# Substitutions in a minibinder against regulatory protein GemA

A tryptophan set in a loop marked the chosen site on regulatory protein GemA, beside helices bearing both hydrophobic and charged side chains. The binder was a 63-residue miniprotein with two helices. All structures and binding effects described here were inferred by computation, and none was observed experimentally.

Target sequence: MSALARIHIAKKDLGLDDDTYRAVLVRVTGKSSAGDMSPKEHQAVIDEFINLNWKPGRRNWKAASKKAYVRKIWAIWGDLKKRGIWKSKSRESLIAFVLDLTNRDDPEFLTAGEANKVIEALKAMERRG

Starting binder: DERRRREERAERIAEPFFDPLRERFEEEARNASPAERRRLQNELRRKFRRFMKYVFDDDDDEQ

This is the structural model for those sequences.
């Protein structure tokens, strides 16, 4: 999913009218159109929407993924919650963790290498907990 | 003392998340202008605070 598509989804999810949306873009980047932005500027806008409580990747994550590494990520996260290491019960907290580590807002779209980074970080947290 | 021990444990547990994030920040900041470096630092700080809140603060369904 492209950064431009993510920005448009965030506008819709946050319920921003055009004036408010453009004000956010201008405040963060000085530009009023997402199409005129560099990748770095796109990321800055996405981070600002998350600060405005946008919750990317709102799907039913309880449904089993066909990809073993996605299932593994959710399983390790579940174990961290059971052990009290990971306090938040919201799936959005894991989505934010994945987004911060990989720039992917949906674990389903991770590459194998990106998924390994997430898995190793979660396992390391579990070992330290 | 208990609060200090909790904070030290939380920081140790957070290292697998924070270390890669800090490395990306340092790489981007190496040639950044002072304004860009400040923005990157604020971004890193926000991500760290969000992570620590989600992972270590127990404020979801409690009052």
């Amino acid at each position: 999913m492209s950064a431009l598509a993510r920005i448009h989804i965030a506008k819709k999810d946050l319920g921003l009218d055009d004036d408010t949306y453009r004000a956010v873009l201008v405040r963060v980047t000085g530009k009023s159109s997402a199409g005129d932005m560099s990748p770095k500027e796109h990321q800055a806008v996405i981070d600002e929407f998350i600060n405005l409580n946008w919750k990317p990747g709102r799907r039913n994550w309880k449904a089993a993924s066909k990809k073993a590494y996605v299932r593994k990520i959710w399983a390790i996260w579940g174990d961290l919650k059971k052990r009290g290491i990971w306090k938040s019960k919201s799936r959005e907290s894991l989505i934010a963790f994945v987004l911060d580590l990989t720039n992917r807002d949906d674990p389903e779209f991770l590459t194998a290498g990106e998924a390994n980074k997430v898995i190793e970080a979660l396992k390391a947290m579990e070992r330290r907990g | 003392d208990e609060r200090r021990r909790r904070e030290e444990r939380a920081e140790r547990i957070a290292e697998p998340f924070f270390d890669p994030l800090r490395e990306r920040f340092e790489e981007e900041a190496r040639n950044a202008s002072p304004a860009e470096r400040r923005r990157l630092q604020n971004e890193l700080r926000r991500k760290f605070r969000r992570f620590m809140k989600y992972v270590f603060d127990d404020d979801d369904d409690e009052q």

Initially, binder helix 1 ran from target R128 and M125 toward F97 and L101. Helix 2 formed salt bridges with target D100 and ended against the target loop containing W86, K87 and S88.

## 1. R9Y + F17I + R39M + V55I

In helix 1, R9 grazed target G129, and F17 lay against target F97, D100 and L101. In helix 2, R39 had no stable contact, while V55 met target W86 and shared a backbone hydrogen bond with K87. Predicted affinity was lower, leaving the starting design as the running best. The mutant could not be placed reliably on the target, so the cause remained unclear.

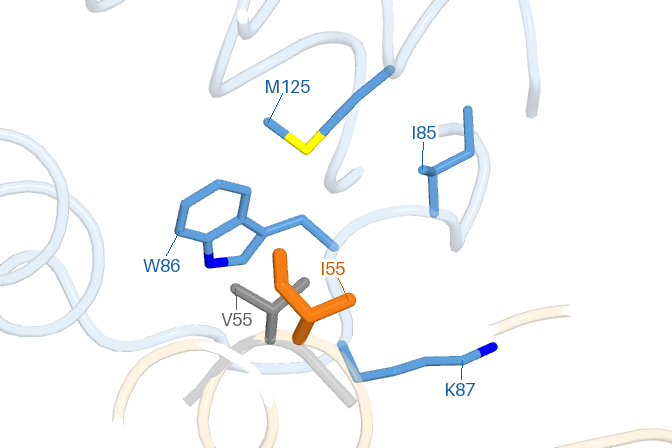
V55I near target I85, W86, K87 and M125, with the old side chain gray, the new one orange and target residues blue. Each close-up shows one of several predicted models, with close polar atoms joined by dashes; a bond that most other predictions lack is treated as absent in the text.

## 2. R12Y + V55L

Binder R12, in helix 1, hydrogen-bonded with target R128, and binder V55 rested on target W86. The mutant was predicted to bind more tightly and became the running best. Y12 kept a backbone hydrogen bond to target R128 and also packed against it, while L55 reached target M125 as well as W86. Either gain in packing could have been responsible.

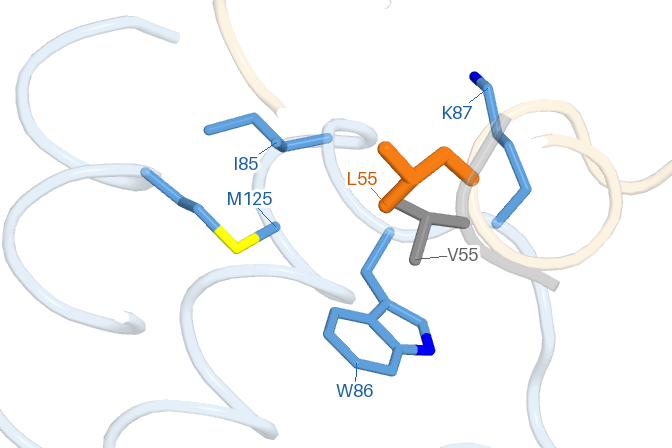
V55L beside target I85, W86, K87 and M125.

## 3. Y12H + E15Q + L21M

In helix 1, Y12 lay against target R128, E15 formed a salt bridge with that arginine, and L21 brushed target D100. Computed binding went down, and the substitutions were dropped. H12 kept the tyrosine's contacts and M21 leaned on target D100, but Q15 offered R128 only a hydrogen bond. Losing the charge pair was a plausible, though not isolated, cause.

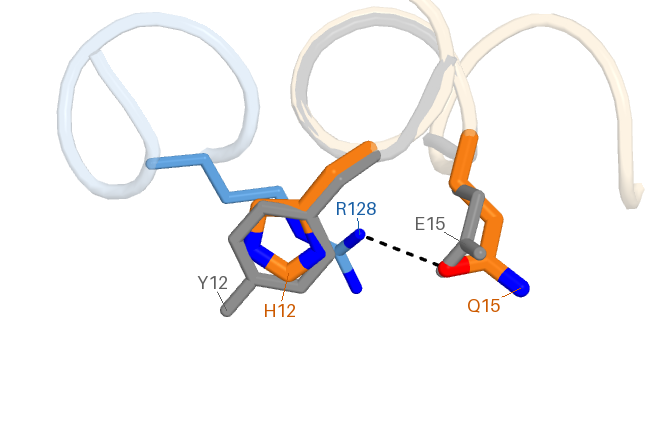
Y12H and E15Q at target R128, with the old binder overlaid on the new pose.

## 4. K47P

Binder K47, in helix 2, packed against target D100 and paired with its charge. The substitution was predicted to be deleterious and was discarded. P47 still touched D100 without the salt bridge, and new contacts from binder R46 and R50 to target A44 and D47, respectively, did not compensate. Proline lacks a backbone hydrogen-bond donor, so it may also have disturbed the helix.

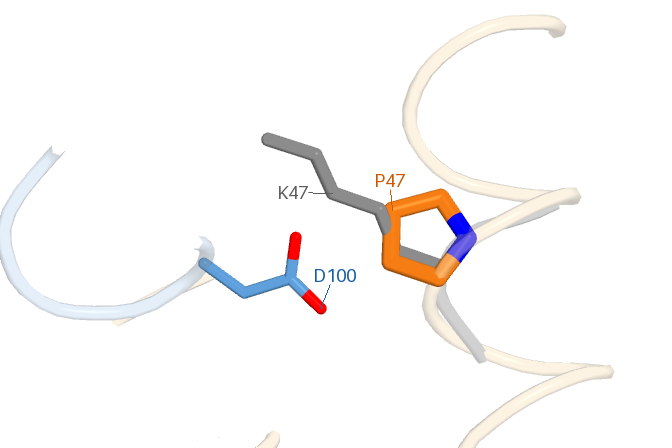
K47P at target D100, with the old binder overlaid on the new pose.

## 5. F56L

At the end of helix 2, F56 made only glancing contact with target K87. Its replacement was computed to be favorable and was carried forward. L56 touched K87 just as lightly, while the distant binder E15 gained packing against target R128. The local contacts did not explain the improvement.

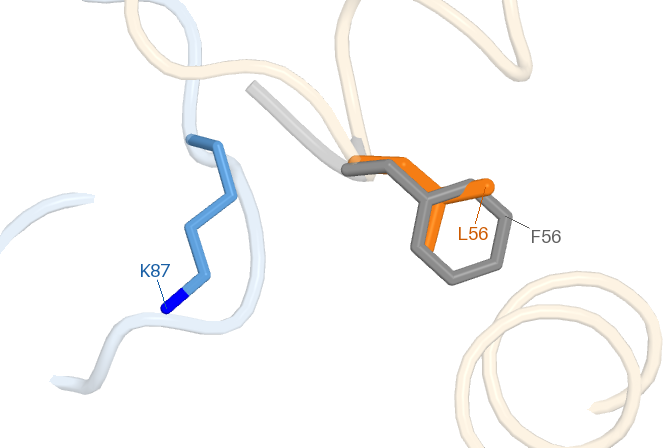
F56L near target K87.

## 6. F17A + F51L + Y54F + D57G

Binder F17 covered target F97, D100 and L101, and F51 in helix 2 met target W86, F97 and M125. Binder Y54 lay on target S88, S93 and A96, while the binder's loop residue D57 skimmed target K87 and S88. Predicted affinity was higher, and all four substitutions entered the running best.

The pose shifted. A17 met target F97 and M125, and binder F18 took over the former contacts of F17, while binder P16 and P20 lost some packing. L51 and G57 kept their predecessors' partners. F54 traded packing on target S88 for W86, retaining backbone hydrogen bonds to K87 and S88. Smaller side chains may have let the helices settle differently, but no single substitution could be credited.

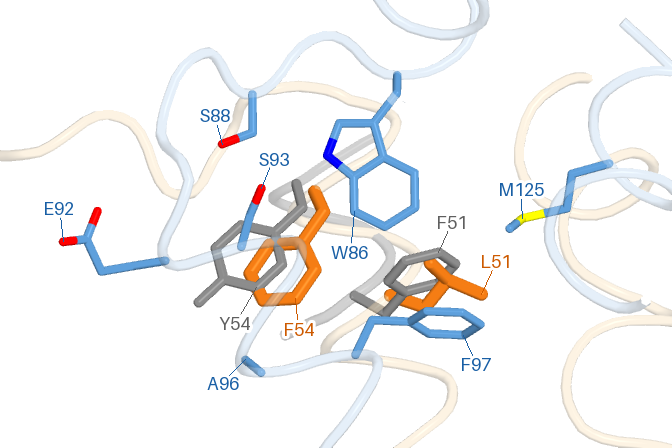
Y54F and F51L among target W86, S88, E92, S93, A96, F97 and M125.

## 7. L21K + L55Y + D59N

Binder L21 grazed target D100, binder L55 contacted target W86, K87 and M125, and D59 in the binder's tail hydrogen-bonded to target S88. This mutant was predicted to bind far more weakly and was set aside. No reliable pose emerged. Tyrosine may have been too bulky at position 55, although the other substitutions could have contributed.

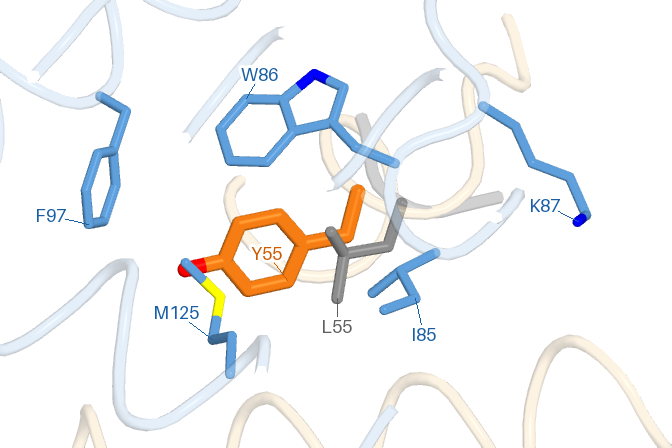
L55Y overlaid on the earlier pose, near target I85, W86, K87, F97 and M125.

## 8. P20A + R24N + E27R

In the running best, helix 1 residues P20, R24 and E27 had no persistent target contacts. Computed binding went up, and the three substitutions were kept. N24 hydrogen-bonded to the backbone of target L101, which A20 lightly touched. Binder L21 settled onto target D100 and L101 as binder F18 lost its packing. The new hydrogen bond, or a more regular helix without proline, may have outweighed placing R27 near the like charge of target K117.

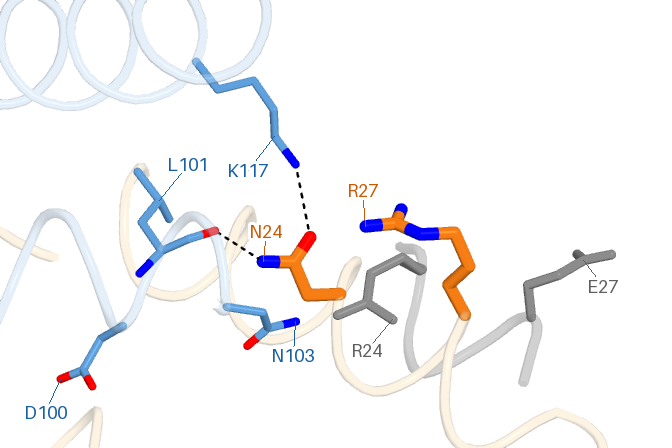
R24N and E27R near target D100, L101, N103 and K117.

## 9. Y12W + A20L + F54A + L55I

Binder Y12 lay on target R128, and binder A20 brushed target L101. Binder F54 and L55 both met target W86, with F54 also covering S93 and A96. The combination was predicted to be neutral, so the running best stood. W12 preserved the R128 contacts and L20 packed against L101. A54 lost target S93 and A96, and I55 exchanged W86 for M125, but both kept their backbone hydrogen bonds. Gains and losses may have cancelled.

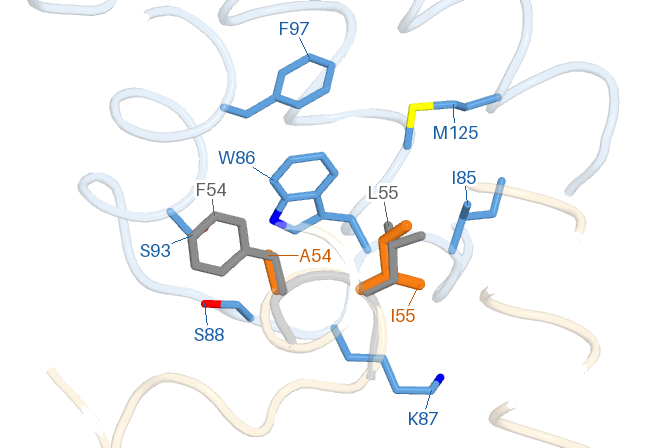
F54A and L55I among target I85, W86, K87, S88, S93, F97 and M125.

## 10. E11R + F48K

Neither E11 in helix 1 nor F48 in helix 2 touched the target consistently. Predicted affinity was essentially unchanged, and neither substitution was retained. The new side chains also lacked stable contacts, which probably explained why their positive charges mattered little.

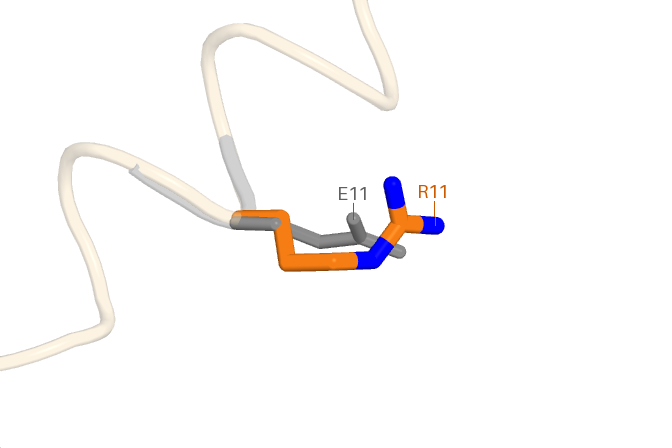
E11R, with no target residue near enough to be drawn.

## 11. E28D

Binder E28, in helix 1, hydrogen-bonded to target N103. Shortening it was predicted to be neutral, and the running best kept glutamate. D28 lost the bond, suggesting that this contact contributed little.

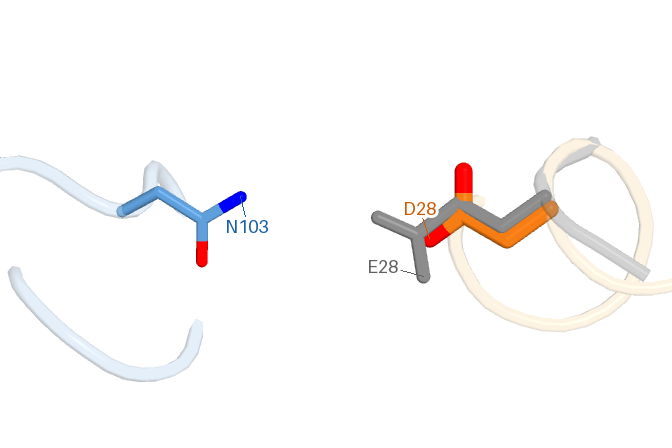
E28D near target N103.

## 12. K47L + F54M + L55F + L56M

Binder K47 hydrogen-bonded to target N103 and the D100 backbone. Binder F54 and L55 held target W86 and the adjoining backbone, while binder L56 skimmed target K87. The set was computed to be strongly unfavorable and was rejected.

L47 kept only packing on D100, M54 reached target F97 instead of A96, and M56 stayed peripheral. F55 touched target I85, W86 and M125 but lost the backbone bond to K87. Binder I13, L51 and D59 lost contacts with target I85, W86 and S88, respectively. The larger ring may have crowded its neighbors, compounding the loss of the lysine's bonds.

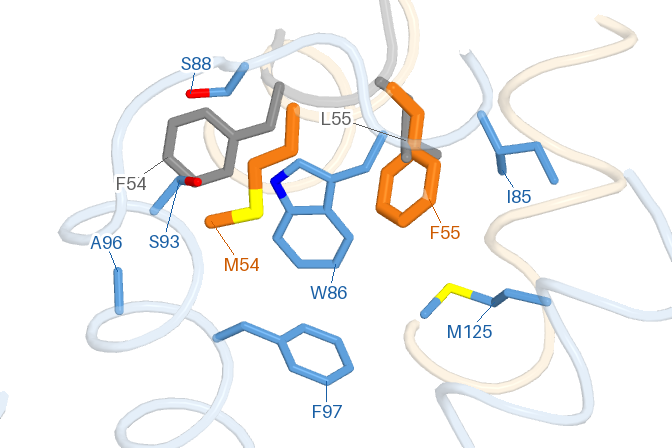
F54M and L55F near target I85, W86, S93, F97 and M125, with the old binder overlaid on the new pose.

## 13. R50E + L55A

In helix 2, R50 formed a salt bridge with target D100, and L55 rested against target W86. Computed binding went down sharply, and the running best was unchanged. The mutant had no dependable pose. Glutamate would be expected to repel D100 and alanine to leave W86 less covered, but these effects could not be separated.

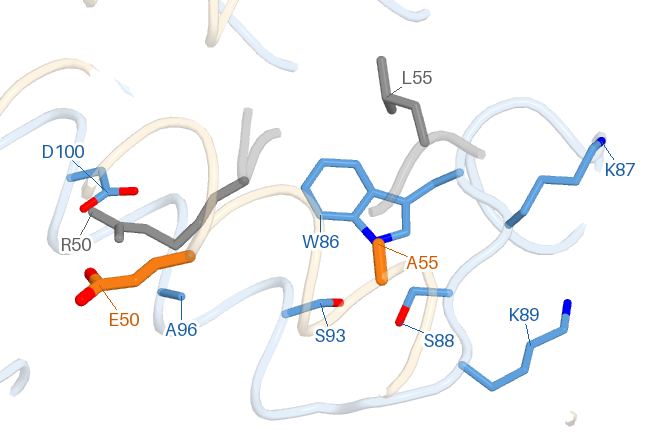
L55A and R50E overlaid on the earlier pose, near target W86, K87, S93, A96 and D100.

## 14. I13L + N24Y + L55F

Binder I13 nestled among target I85, M125, R128 and G129. Binder N24 bonded to the target L101 backbone, and binder L55 met target W86 and K87. Predicted affinity was much lower, and nothing was carried forward. L13 lost M125 and G129, and Y24 replaced the hydrogen bond with packing. F55 reached target M125 and kept its K87 backbone bond, yet binder L51 again lost target W86, consistent with crowding by the ring.

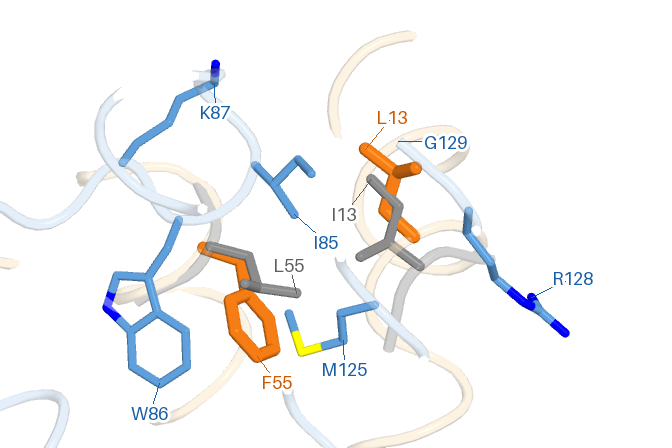
I13L and L55F among target I85, W86, K87, M125, R128 and G129.

## 15. E28D + N42R + D58L + D59P

Binder E28 and D59 hydrogen-bonded to target N103 and S88, respectively, whereas N42 in helix 2 and D58 in the tail had no lasting contacts. Computed binding stayed about level, and the mutant was not adopted. None of the new residues engaged the target steadily, but binder R50 gained packing on target A96, and binder F54 on target S88. The lost bonds appeared dispensable or easily offset.

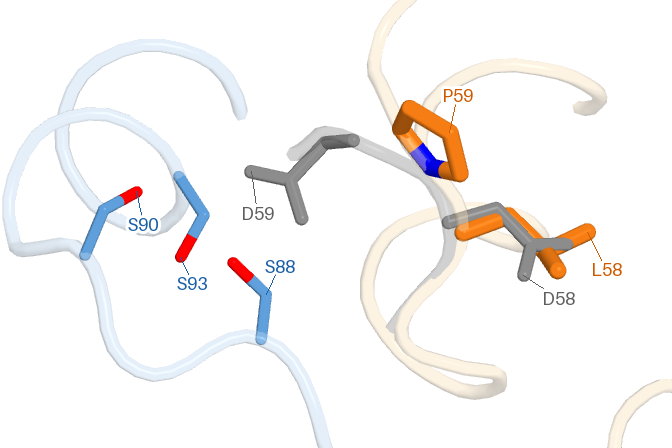
D59P and D58L near target S88, S90 and S93.

## 16. Y12R + R22E + L51G + E62D

Binder Y12 lay against target R128, and binder L51 against target W86 and F97. R22 in helix 1 and E62 in the tail had no regular target partners. The mutant was predicted to be highly deleterious and was discarded. Its placement was uncertain. Glycine probably removed hydrophobic packing and loosened helix 2, though reverting position 12 may also have cost something.

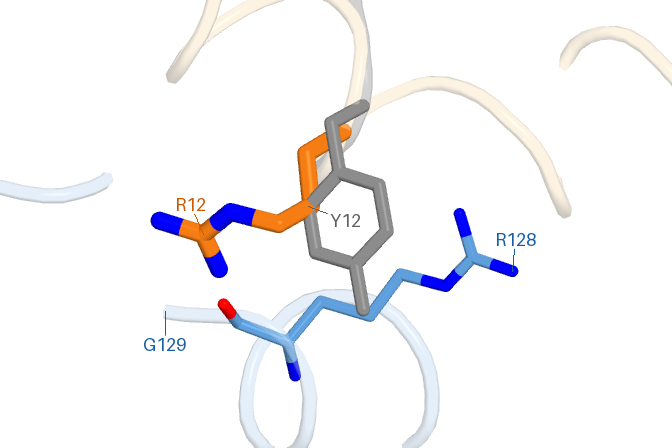
Y12R overlaid on the earlier pose, near target R128 and G129.

## The overall best and what the predictions favor

Mutant 8 was the overall best, with a confidently modelled interface and far higher predicted affinity than the start. It carried R12Y + F17A + P20A + R24N + E27R + F51L + Y54F + V55L + F56L + D57G.

Final binder: DERRRREERAEYIAEPAFDALRENFEREARNASPAERRRLQNELRRKFRRLMKFLLGDDDDEQ

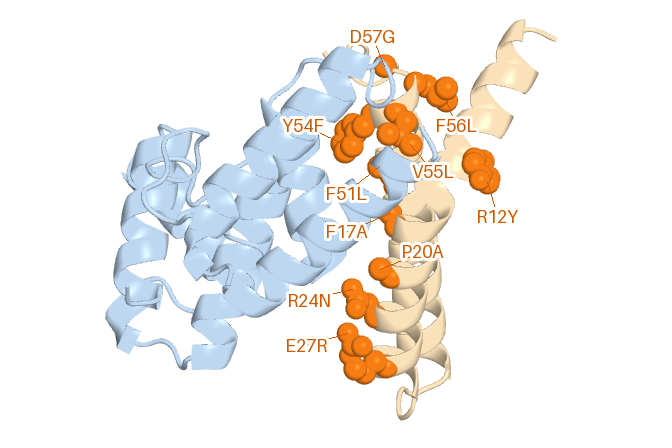
The final complex, with the target pale blue, the binder pale orange and side chains differing from the start as orange spheres.

The predictions favored medium-sized hydrophobic side chains around target W86 and F97, with leucine at binder positions 51 and 55 and backbone hydrogen bonds from 54 and 55 to the target loop. Phenylalanine suited position 54, although alanine there with isoleucine at 55 was tolerated in one combination. Leucine at 56 was the only individually isolated gain.

Near target R128, the favored binder had tyrosine at 12, isoleucine at 13 and glutamate at 15. Along target F97, D100 and L101, it had small residues at 17 and 20, a hydrogen-bonding asparagine at 24, and positive side chains at 47 and 50. The predictions argued against proline at 47 and, from combined substitutions only, against an acid at 50, glycine at 51, and either alanine or an aromatic ring at 55.